What does a binder meet on this face of the target, a SinR family protein? It meets a strand rich in tryptophan, flanked by helices that carry both acidic and basic side chains. The binder is a nanobody, a single antibody domain that reaches out with three loops, CDR1 to CDR3. Nothing here is measured: the structures are modelled, and every verdict on binding is computed from those models and their interfaces.

The target's sequence: MNTILIGYDLNKKGQNYETLISEIKKLGTWWHCLDSTWLIKSNATPVSILEKLKQFIDSNDELFITQIYNNSAWIGFNKECSDWLRQNL
The starting nanobody's sequence: QVQLQESGGGLVQAGGSLRLSCAASGSTSRIWLMGWYRQAPGKEREQVAGILSSGATSYADSVKGRFTISRDNDTVYLQMNSLKPEDTAVYYCAAERRGPHYTPGDAPYWGQGTQVTVSS

The two are predicted to dock like this:
Amino acid sequence: MNTILIGYDLNKKGQNYETLISEIKKLGTWWHCLDSTWLIKSNATPVSILEKLKQFIDSNDELFITQIYNNSAWIGFNKECSDWLRQNL
Amino acid sequence: QVQLQESGGGLVQAGGSLRLSCAASGSTSRIWLMGWYRQAPGKEREQVAGILSSGATSYADSVKGRFTISRDNDTVYLQMNSLKPEDTAVYYCAAERRGPHYTPGDAPYWGQGTQVTVSS
Repeated sequence: MNTILIGYDLNKKGQNYETLISEIKKLGTWWHCLDSTWLIKSNATPVSILEKLKQFIDSNDELFITQIYNNSAWIGFNKECSDWLRQNL
Repeated sequence: QVQLQESGGGLVQAGGSLRLSCAASGSTSRIWLMGWYRQAPGKEREQVAGILSSGATSYADSVKGRFTISRDNDTVYLQMNSLKPEDTAVYYCAAERRGPHYTPGDAPYWGQGTQVTVSS
């Protein structure tokens, strides 16, 4: 089970965010402690996740998906957000 | 935790208007998503409208052009115009905080609901 980072910029002209967000939450257990950045636990590849999610964004939106590894650092999160990172990175 | 309190429901004739309010209290600083759901008797709860902390909005097709969601700090509003008898339902406020979730799917906090009844 890998940790996948999903980052996006959603332009206000594109107004269908509900489906994108719901689909992200369905991918696995998730971490949403930044406004536009999600971490999920999944065996799916970044390419396969992109193919699924791209149908829920428009041409003005930006989406970045990558696998991340245990060489990470963070600051400023509360305990529950930090605990998830310790457990899953 | 987050507590949500709805208000503004009631009885209205078809074609009329109502404005629902929902005030969030408690640990509200991490609320990034607020919205409205409704449940008619014998039906499943359905999303009506949502608003992100960014201001981006989402609406069910059945209410587009008639309902408007807005947010002011920790209070969300639903302006309902051109009401129809099929809009009759209990309307629930929902909010979601930023954070982790250890199972797939949504993790909203729910209000107790407010009744909206539209008579013909």

Residues are numbered sequentially along each chain. On the target, W30, W31, H32 and W38 lie on strands, with D35 in a loop nearby. One helix offers Y17, E18, I21, K25 and K26, and another offers E80, C81 and W84. CDR3 of the binder covers most of the tryptophan strand, while CDR1 and CDR2 lean toward the first helix and D35.

Suppose we begin with A56 in CDR2 and G105 in CDR3, and test A56S/G105V. What follows? Predicted affinity stays about level, and the working design is unchanged. A56 touches the target's Y17; S56 instead hydrogen-bonds to the backbone of L10. G105 makes backbone hydrogen bonds to K25 and W30, and V105 loses both. Perhaps the new polar contact offsets some of that loss, but the pair cannot be separated.

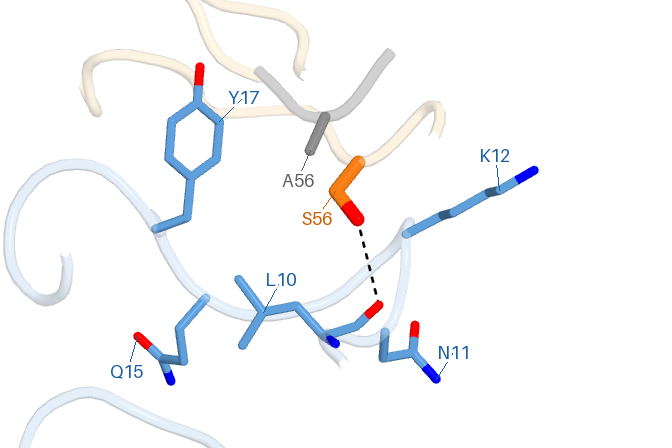
A56S, with the old side chain gray, the new one orange and target residues including L10 and Y17 blue. Each close-up shows one of several predicted models, with close polar atoms joined by dashes; the text counts only contacts that most of the models share.

What if W32 in CDR1 and P100 in CDR3 change together, as W32Q/P100I? Predicted affinity decreases, so the working design stays. W32 rests against I21, H32 and W38 of the target, and P100 sits among W31, E80, C81 and W84. The model places neither replacement reliably. Losing a broad aromatic surface at 32 may contribute, though this variant cannot isolate it.

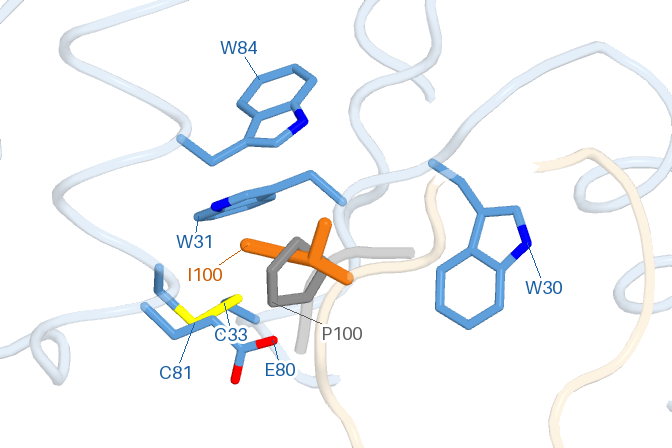
P100I beside the target's W31, E80, C81 and W84.

Does the binder need its charges at R30 in CDR1 and D106 in CDR3? Try R30K/D106G. Predicted affinity hardly moves, and the working design is kept. R30 makes only slight contact with C33 and N78, and K30 makes none that lasts. D106 forms a salt bridge with the target's K25, which glycine cannot do. E96 also pairs with K25, which may soften the loss.

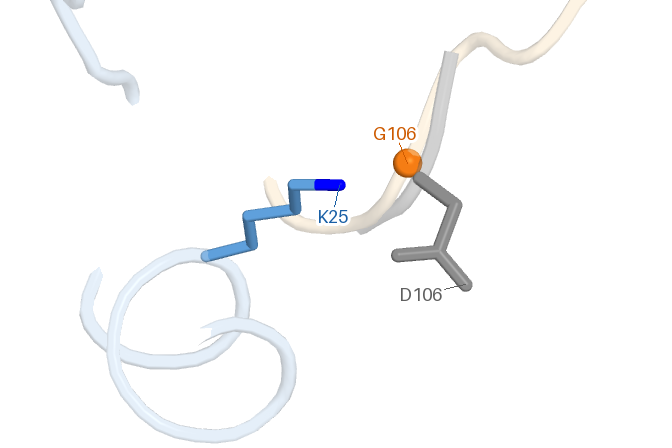
D106G facing the target's K25.

Now take S54 in CDR2 and T103 in CDR3: what does S54N/T103N do? Predicted affinity is again about the same, and neither substitution is carried forward. S54 holds K12 through a backbone hydrogen bond, whereas the side chain of N54 bonds to the backbone of L10. T103 only grazes the target, and N103 finds no steady partner. Nearby, R98 shifts from H32 toward L34 and D35, and G105 loses its bond to K25. These gains and losses may roughly cancel.

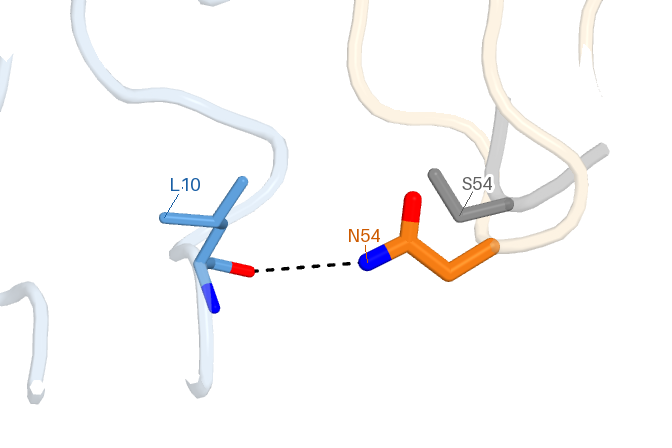
S54N close to the target's L10.

What if position 54 receives a long, positive side chain, together with a change at P108 near the end of CDR3, as S54R/P108Y? Predicted affinity increases, and both substitutions join the working design. R54 lies against the target's D35 and forms a salt bridge with it, replacing the backbone bond to K12. Y108 makes only slight contact with E18 and K25. Opposite charges meeting at D35 are a likely reason, but the variant does not isolate R54.

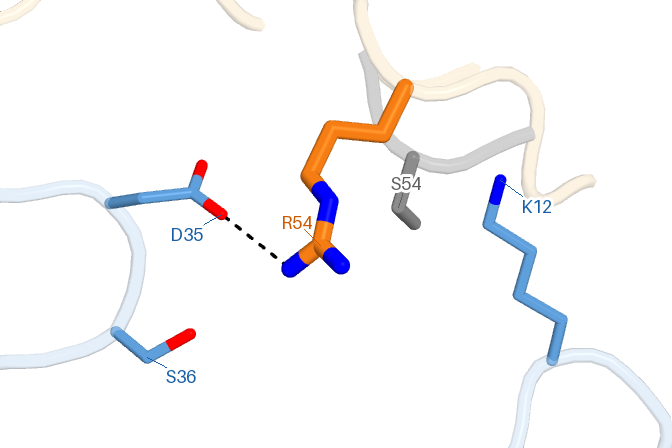
S54R beside the target's K12, D35 and S36.

Can Y102 and G105, both in CDR3, become methionine and glutamate, as Y102M/G105E? Predicted affinity decreases, and the working design remains. Y102 lies against the target's W84, and M102 keeps no steady contact. E105 loses the backbone bonds to K25 and W30, while the salt bridge from D106 to K25 also disappears. Losing the aromatic partner for W84 may matter, though two changes share this result.

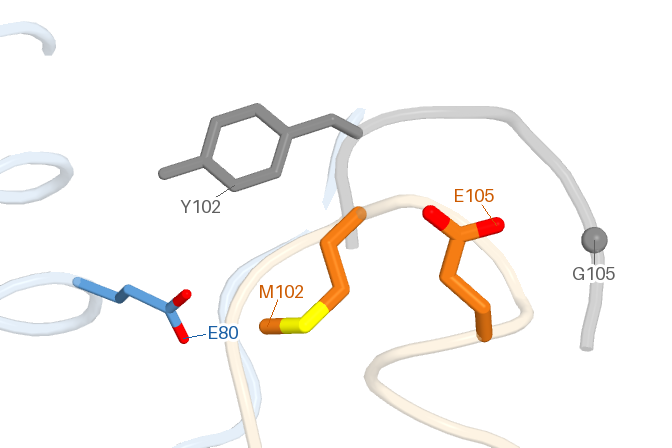
Y102M/G105E near the target's E80, with the previous binder laid over the new pose.

G99 in CDR3 has no side chain beyond hydrogen. What does G99L do on its own? Predicted affinity decreases, and glycine stays. L99 keeps the backbone hydrogen bond to the target's H32, so that bond cannot explain the drop. Around it, however, Y102 loses W84 and R54 loses its salt bridge with D35, despite new contacts at Y17. The added bulk probably disturbs how the neighbouring residues sit.

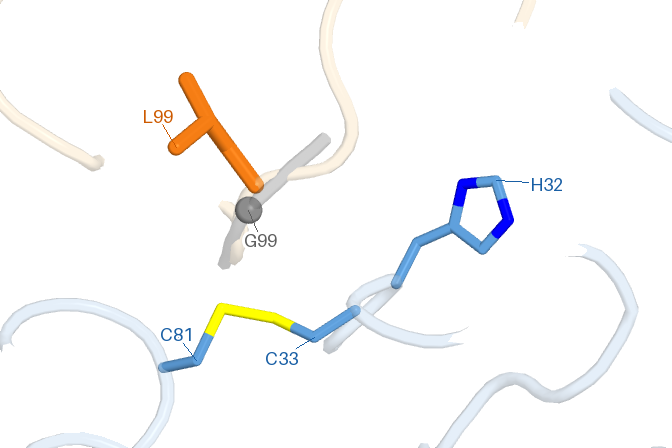
G99L near the target's H32, C33 and C81.

What becomes of the interface with W32T/G105Y? Predicted affinity decreases sharply, and the working design is unchanged. W32 had covered I21, H32 and W38, while G105 had bonded to K25 and W30 through its backbone. Neither new residue is placed with confidence, so the details of the new interface are unclear. Threonine offers far less surface than tryptophan, a plausible part of the loss, but the tyrosine may share the blame.

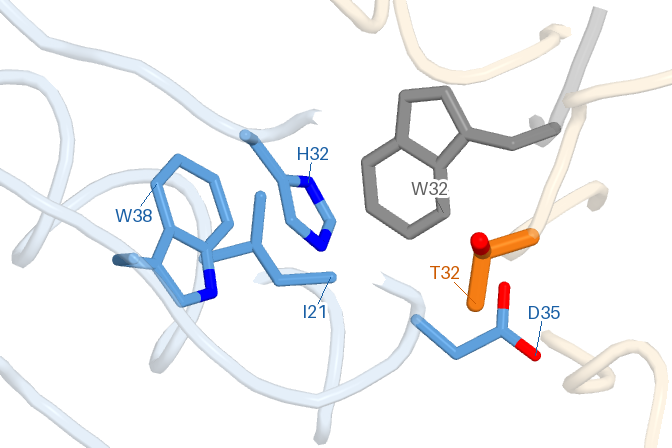
W32T facing the target's I21, H32, D35 and W38.

Proline at 100 touches W31, E80 and W84. Could a small polar residue serve there, as P100T? Predicted affinity stays about level, and proline is retained. T100 still touches W31 and W84, and it hydrogen-bonds to E80 through both backbone and side chain. Meanwhile R54 loses D35, and Q47, a framework residue, loses its packing against E18. The new polar contacts may compensate for those losses.

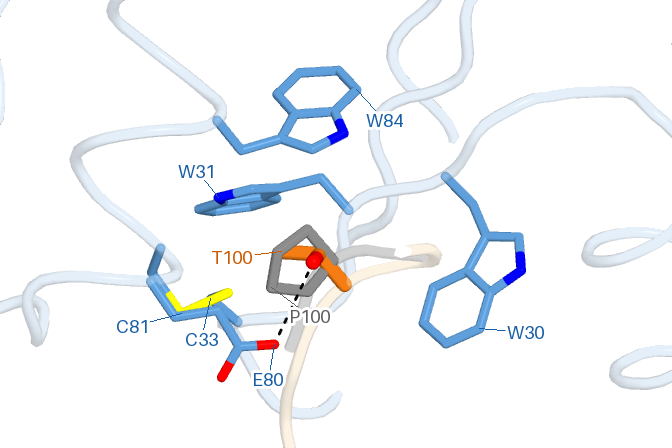
P100T among the target's W31, E80, C81 and W84.

What if the aromatic ring at 102 gives way to a negative charge, as Y102E alone? Predicted affinity decreases sharply, and Y102 stays. The tyrosine's contact with W84 is gone, and E102 now sits close to E80, another acid. Contacts from R54 to D35 and from G105 to K25 also weaken. Losing the aromatic contact while placing like charges together is the likely problem.

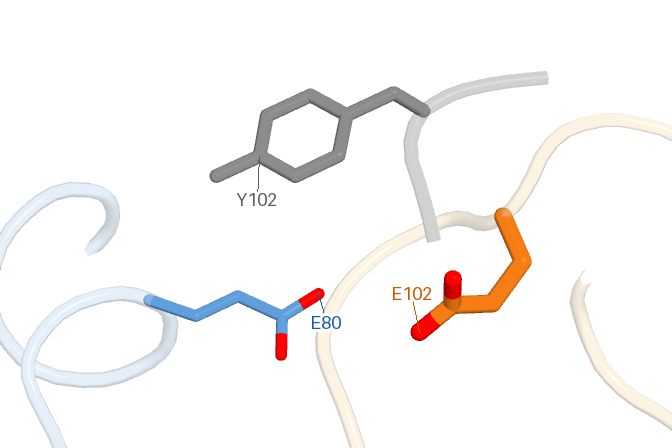
Y102E near the target's E80, with the previous binder laid over the new pose.

Can asparagine be used twice, at G50 in CDR2 and T103 in CDR3, as G50N/T103N? Predicted affinity decreases sharply, and the working design stays. N50 only brushes E18, where G50 had no steady contact, and N103 only brushes W30. Elsewhere, G105 loses its backbone bonds to K25 and W30, and P104 moves off G28. Extra bulk at 50 may shift the loops, but the contacts do not settle which substitution is responsible.

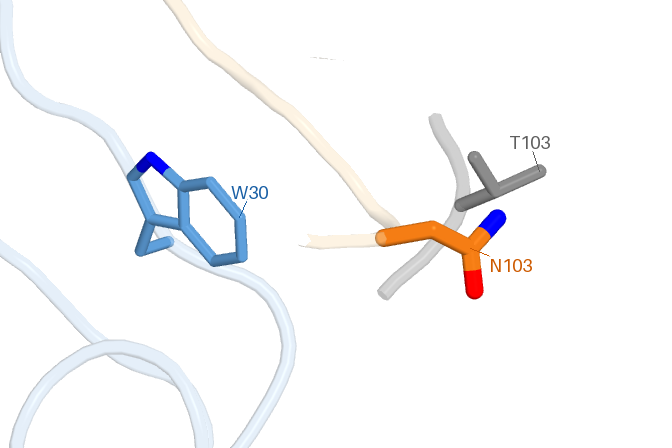
T103N near the target's W30, with the previous binder laid over the new pose.

What does G99M/H101T do within CDR3? Predicted affinity decreases sharply, and neither change is kept. M99 retains the backbone bond to H32. T101 retains H101's backbone bond to W30 and its packing there, even adding a side-chain bond to the W30 backbone. Yet Y102 loses W84 and P104 loses G28. Bulk at 99 may again displace its neighbours, although H101T could contribute.

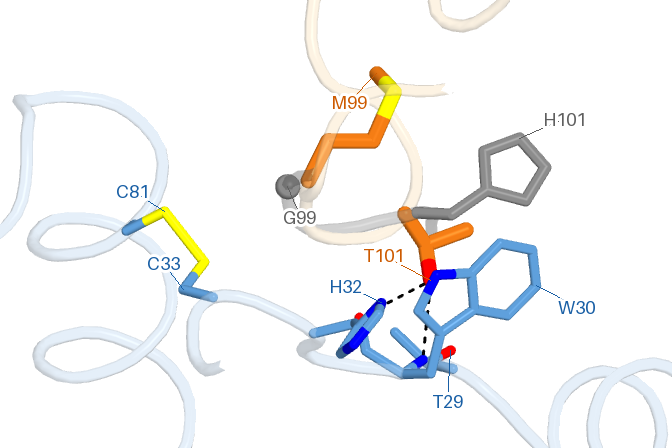
G99M/H101T near the target's W30, H32 and C33.

E96 in CDR3 pairs with the target's K25 and touches W30. What if its charge is reversed, as E96K? Predicted affinity decreases, and glutamate stays. K96 places a positive charge close to K25, where the salt bridge had been. R54 also loses D35, and W32 loses W38. Repulsion between like charges is the simplest explanation.

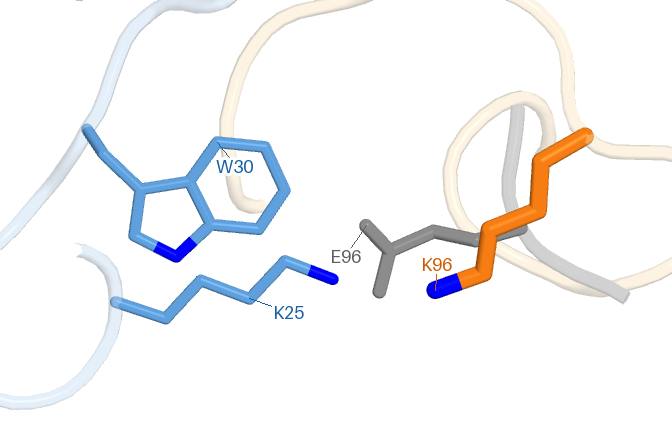
E96K facing the target's K25 and W30.

R98 in CDR3 already reaches D35 through a salt bridge. What if it becomes aromatic, as R98F? Predicted affinity increases, and F98 enters the working design. F98 gives up the charge pairing but lies against H32, C33 and D35. R54 still pairs with D35, so a flat, nonpolar ring may simply make better use of the surface around H32 and C33.

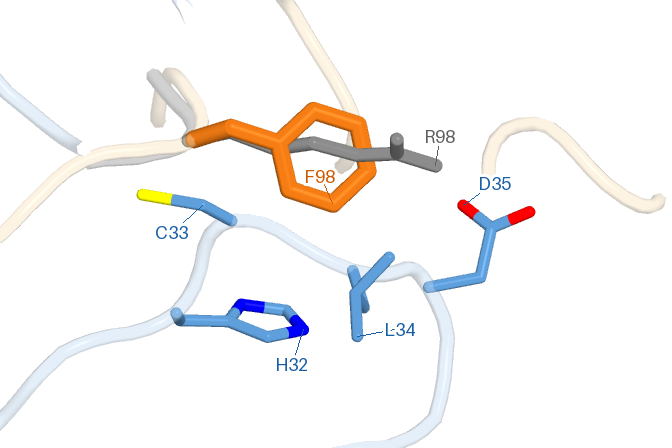
R98F among the target's H32, C33, L34 and D35.

How much can one methyl group matter at 105? Try G105A. Predicted affinity decreases sharply, and glycine remains. A105 loses the backbone bonds to K25 and W30, while P104 lets go of K26 and G28. It is tempting to blame the lost bonds, but G105V lost them too, beside A56S, without a clear predicted cost. The contacts alone do not explain the size of this drop.

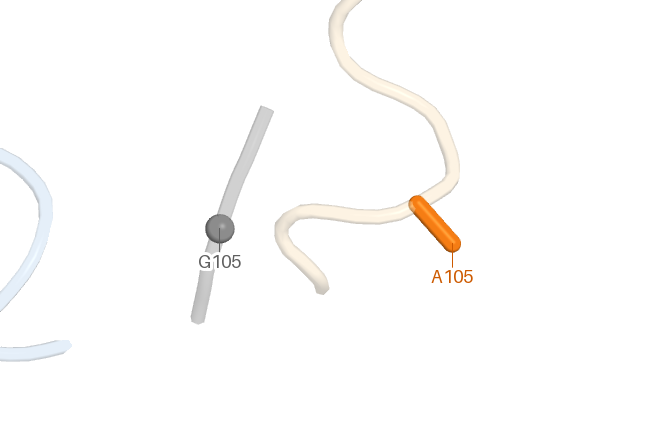
G105A, with the previous binder laid over the new pose and no target residue near enough to show.

What if L33 in CDR1 becomes tyrosine while A56 in CDR2 becomes asparagine, as L33Y/A56N? Predicted affinity increases, and both join the working design. L33 had no steady contact; Y33 lies against the target's E18 and hydrogen-bonds to it. N56 makes only slight contact with L10, K12 and Y17. L52 also reaches I21, and S58 bonds to E18. The polar, aromatic tyrosine probably helps at E18, though the pair was not separated.

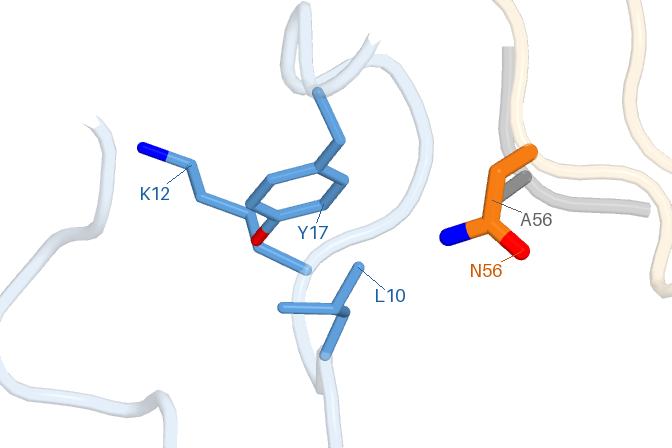
A56N near the target's L10, K12 and Y17.

Could glutamate at 102 fare differently beside a smaller neighbour, as H101G/Y102E? Predicted affinity decreases, and the working design holds. G101 keeps the backbone bond to W30 but loses the histidine's packing. E102 only brushes G28, T29 and W30, and no longer covers W84. T103 and P104 gain backbone bonds, to W30 and K25. Those apparently do not replace the lost side-chain surface.

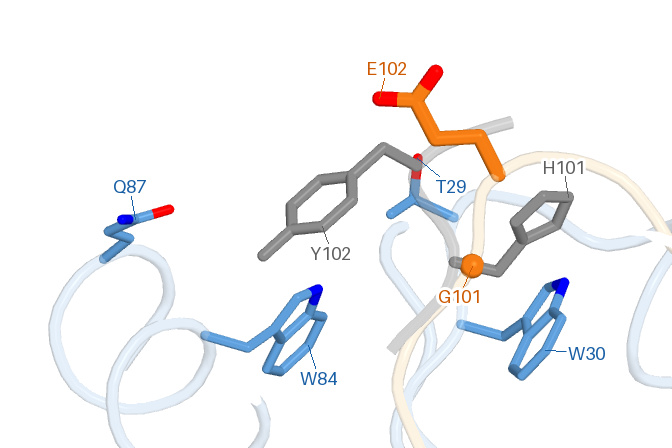
H101G/Y102E near the target's T29, W30, W84 and Q87.

Finally, what about S58M/A107V, one substitution in CDR2 and one in CDR3? Predicted affinity decreases, and neither is adopted. S58 touches N16 and hydrogen-bonds to E18; M58 touches Y17 and E18 without that bond. V107 still rests on W30, as A107 did. Y33 loses E18 as well. A nonpolar side chain is probably a poor match for acidic E18, though A107V is not excluded.

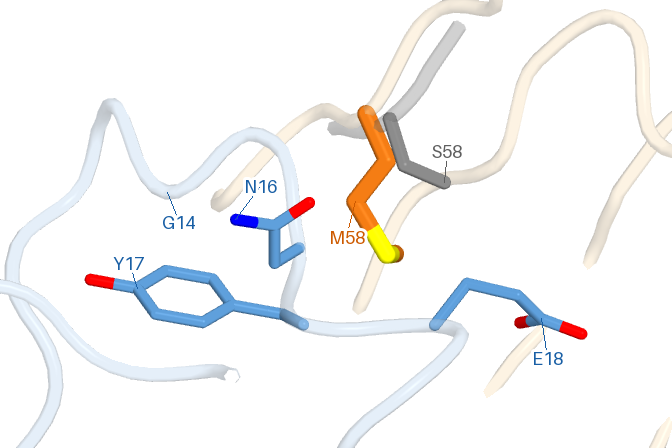
S58M beside the target's N16, Y17 and E18.

So which design is best overall? It is the one carrying L33Y, S54R, A56N, R98F and P108Y, and its predicted affinity is far higher than the start's.

The final nanobody's sequence: QVQLQESGGGLVQAGGSLRLSCAASGSTSRIWYMGWYRQAPGKEREQVAGILSRGNTSYADSVKGRFTISRDNDTVYLQMNSLKPEDTAVYYCAAERFGPHYTPGDAYYWGQGTQVTVSS

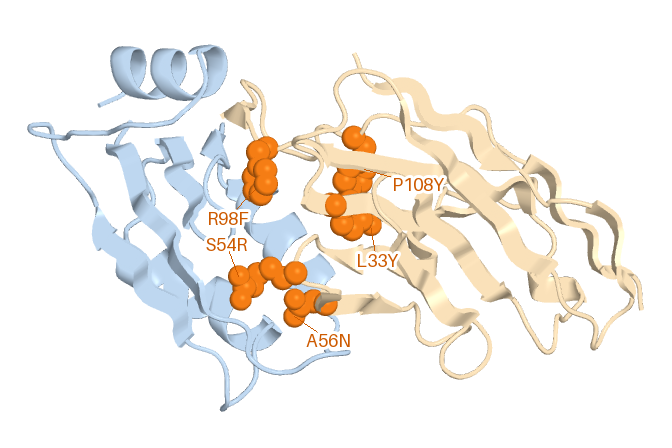
The whole final complex, target pale blue and binder pale orange, with the changed side chains as orange spheres.

What, then, does this target want from a binder? The predictions favor an aromatic residue at 102 against W84: methionine and glutamate both fall short there. They favor an acid at 96 for K25, and phenylalanine over arginine at 98, beside H32 and C33. Tryptophan at 32 looks valuable against I21, H32 and W38, though each replacement came with another change.

Near the first helix and D35, the favored pattern is arginine at 54 for D35, tyrosine at 33 for E18, and small, polar serine at 58. Each of these rests on paired substitutions, so P108Y, A56N and A107V may share in the effects.

Where should side chains stay small? Glycine is favored at 99, where leucine alone lowers predicted affinity. It is also the safer choice at 105, although valine there was roughly neutral in company with A56S. Position 100 tolerates threonine, and the charge at 106 may be dispensable, since D106G with R30K changed little.

What is best avoided? A positive charge at 96 facing K25, a negative one at 102 where W84 wants a ring, and added bulk at 99.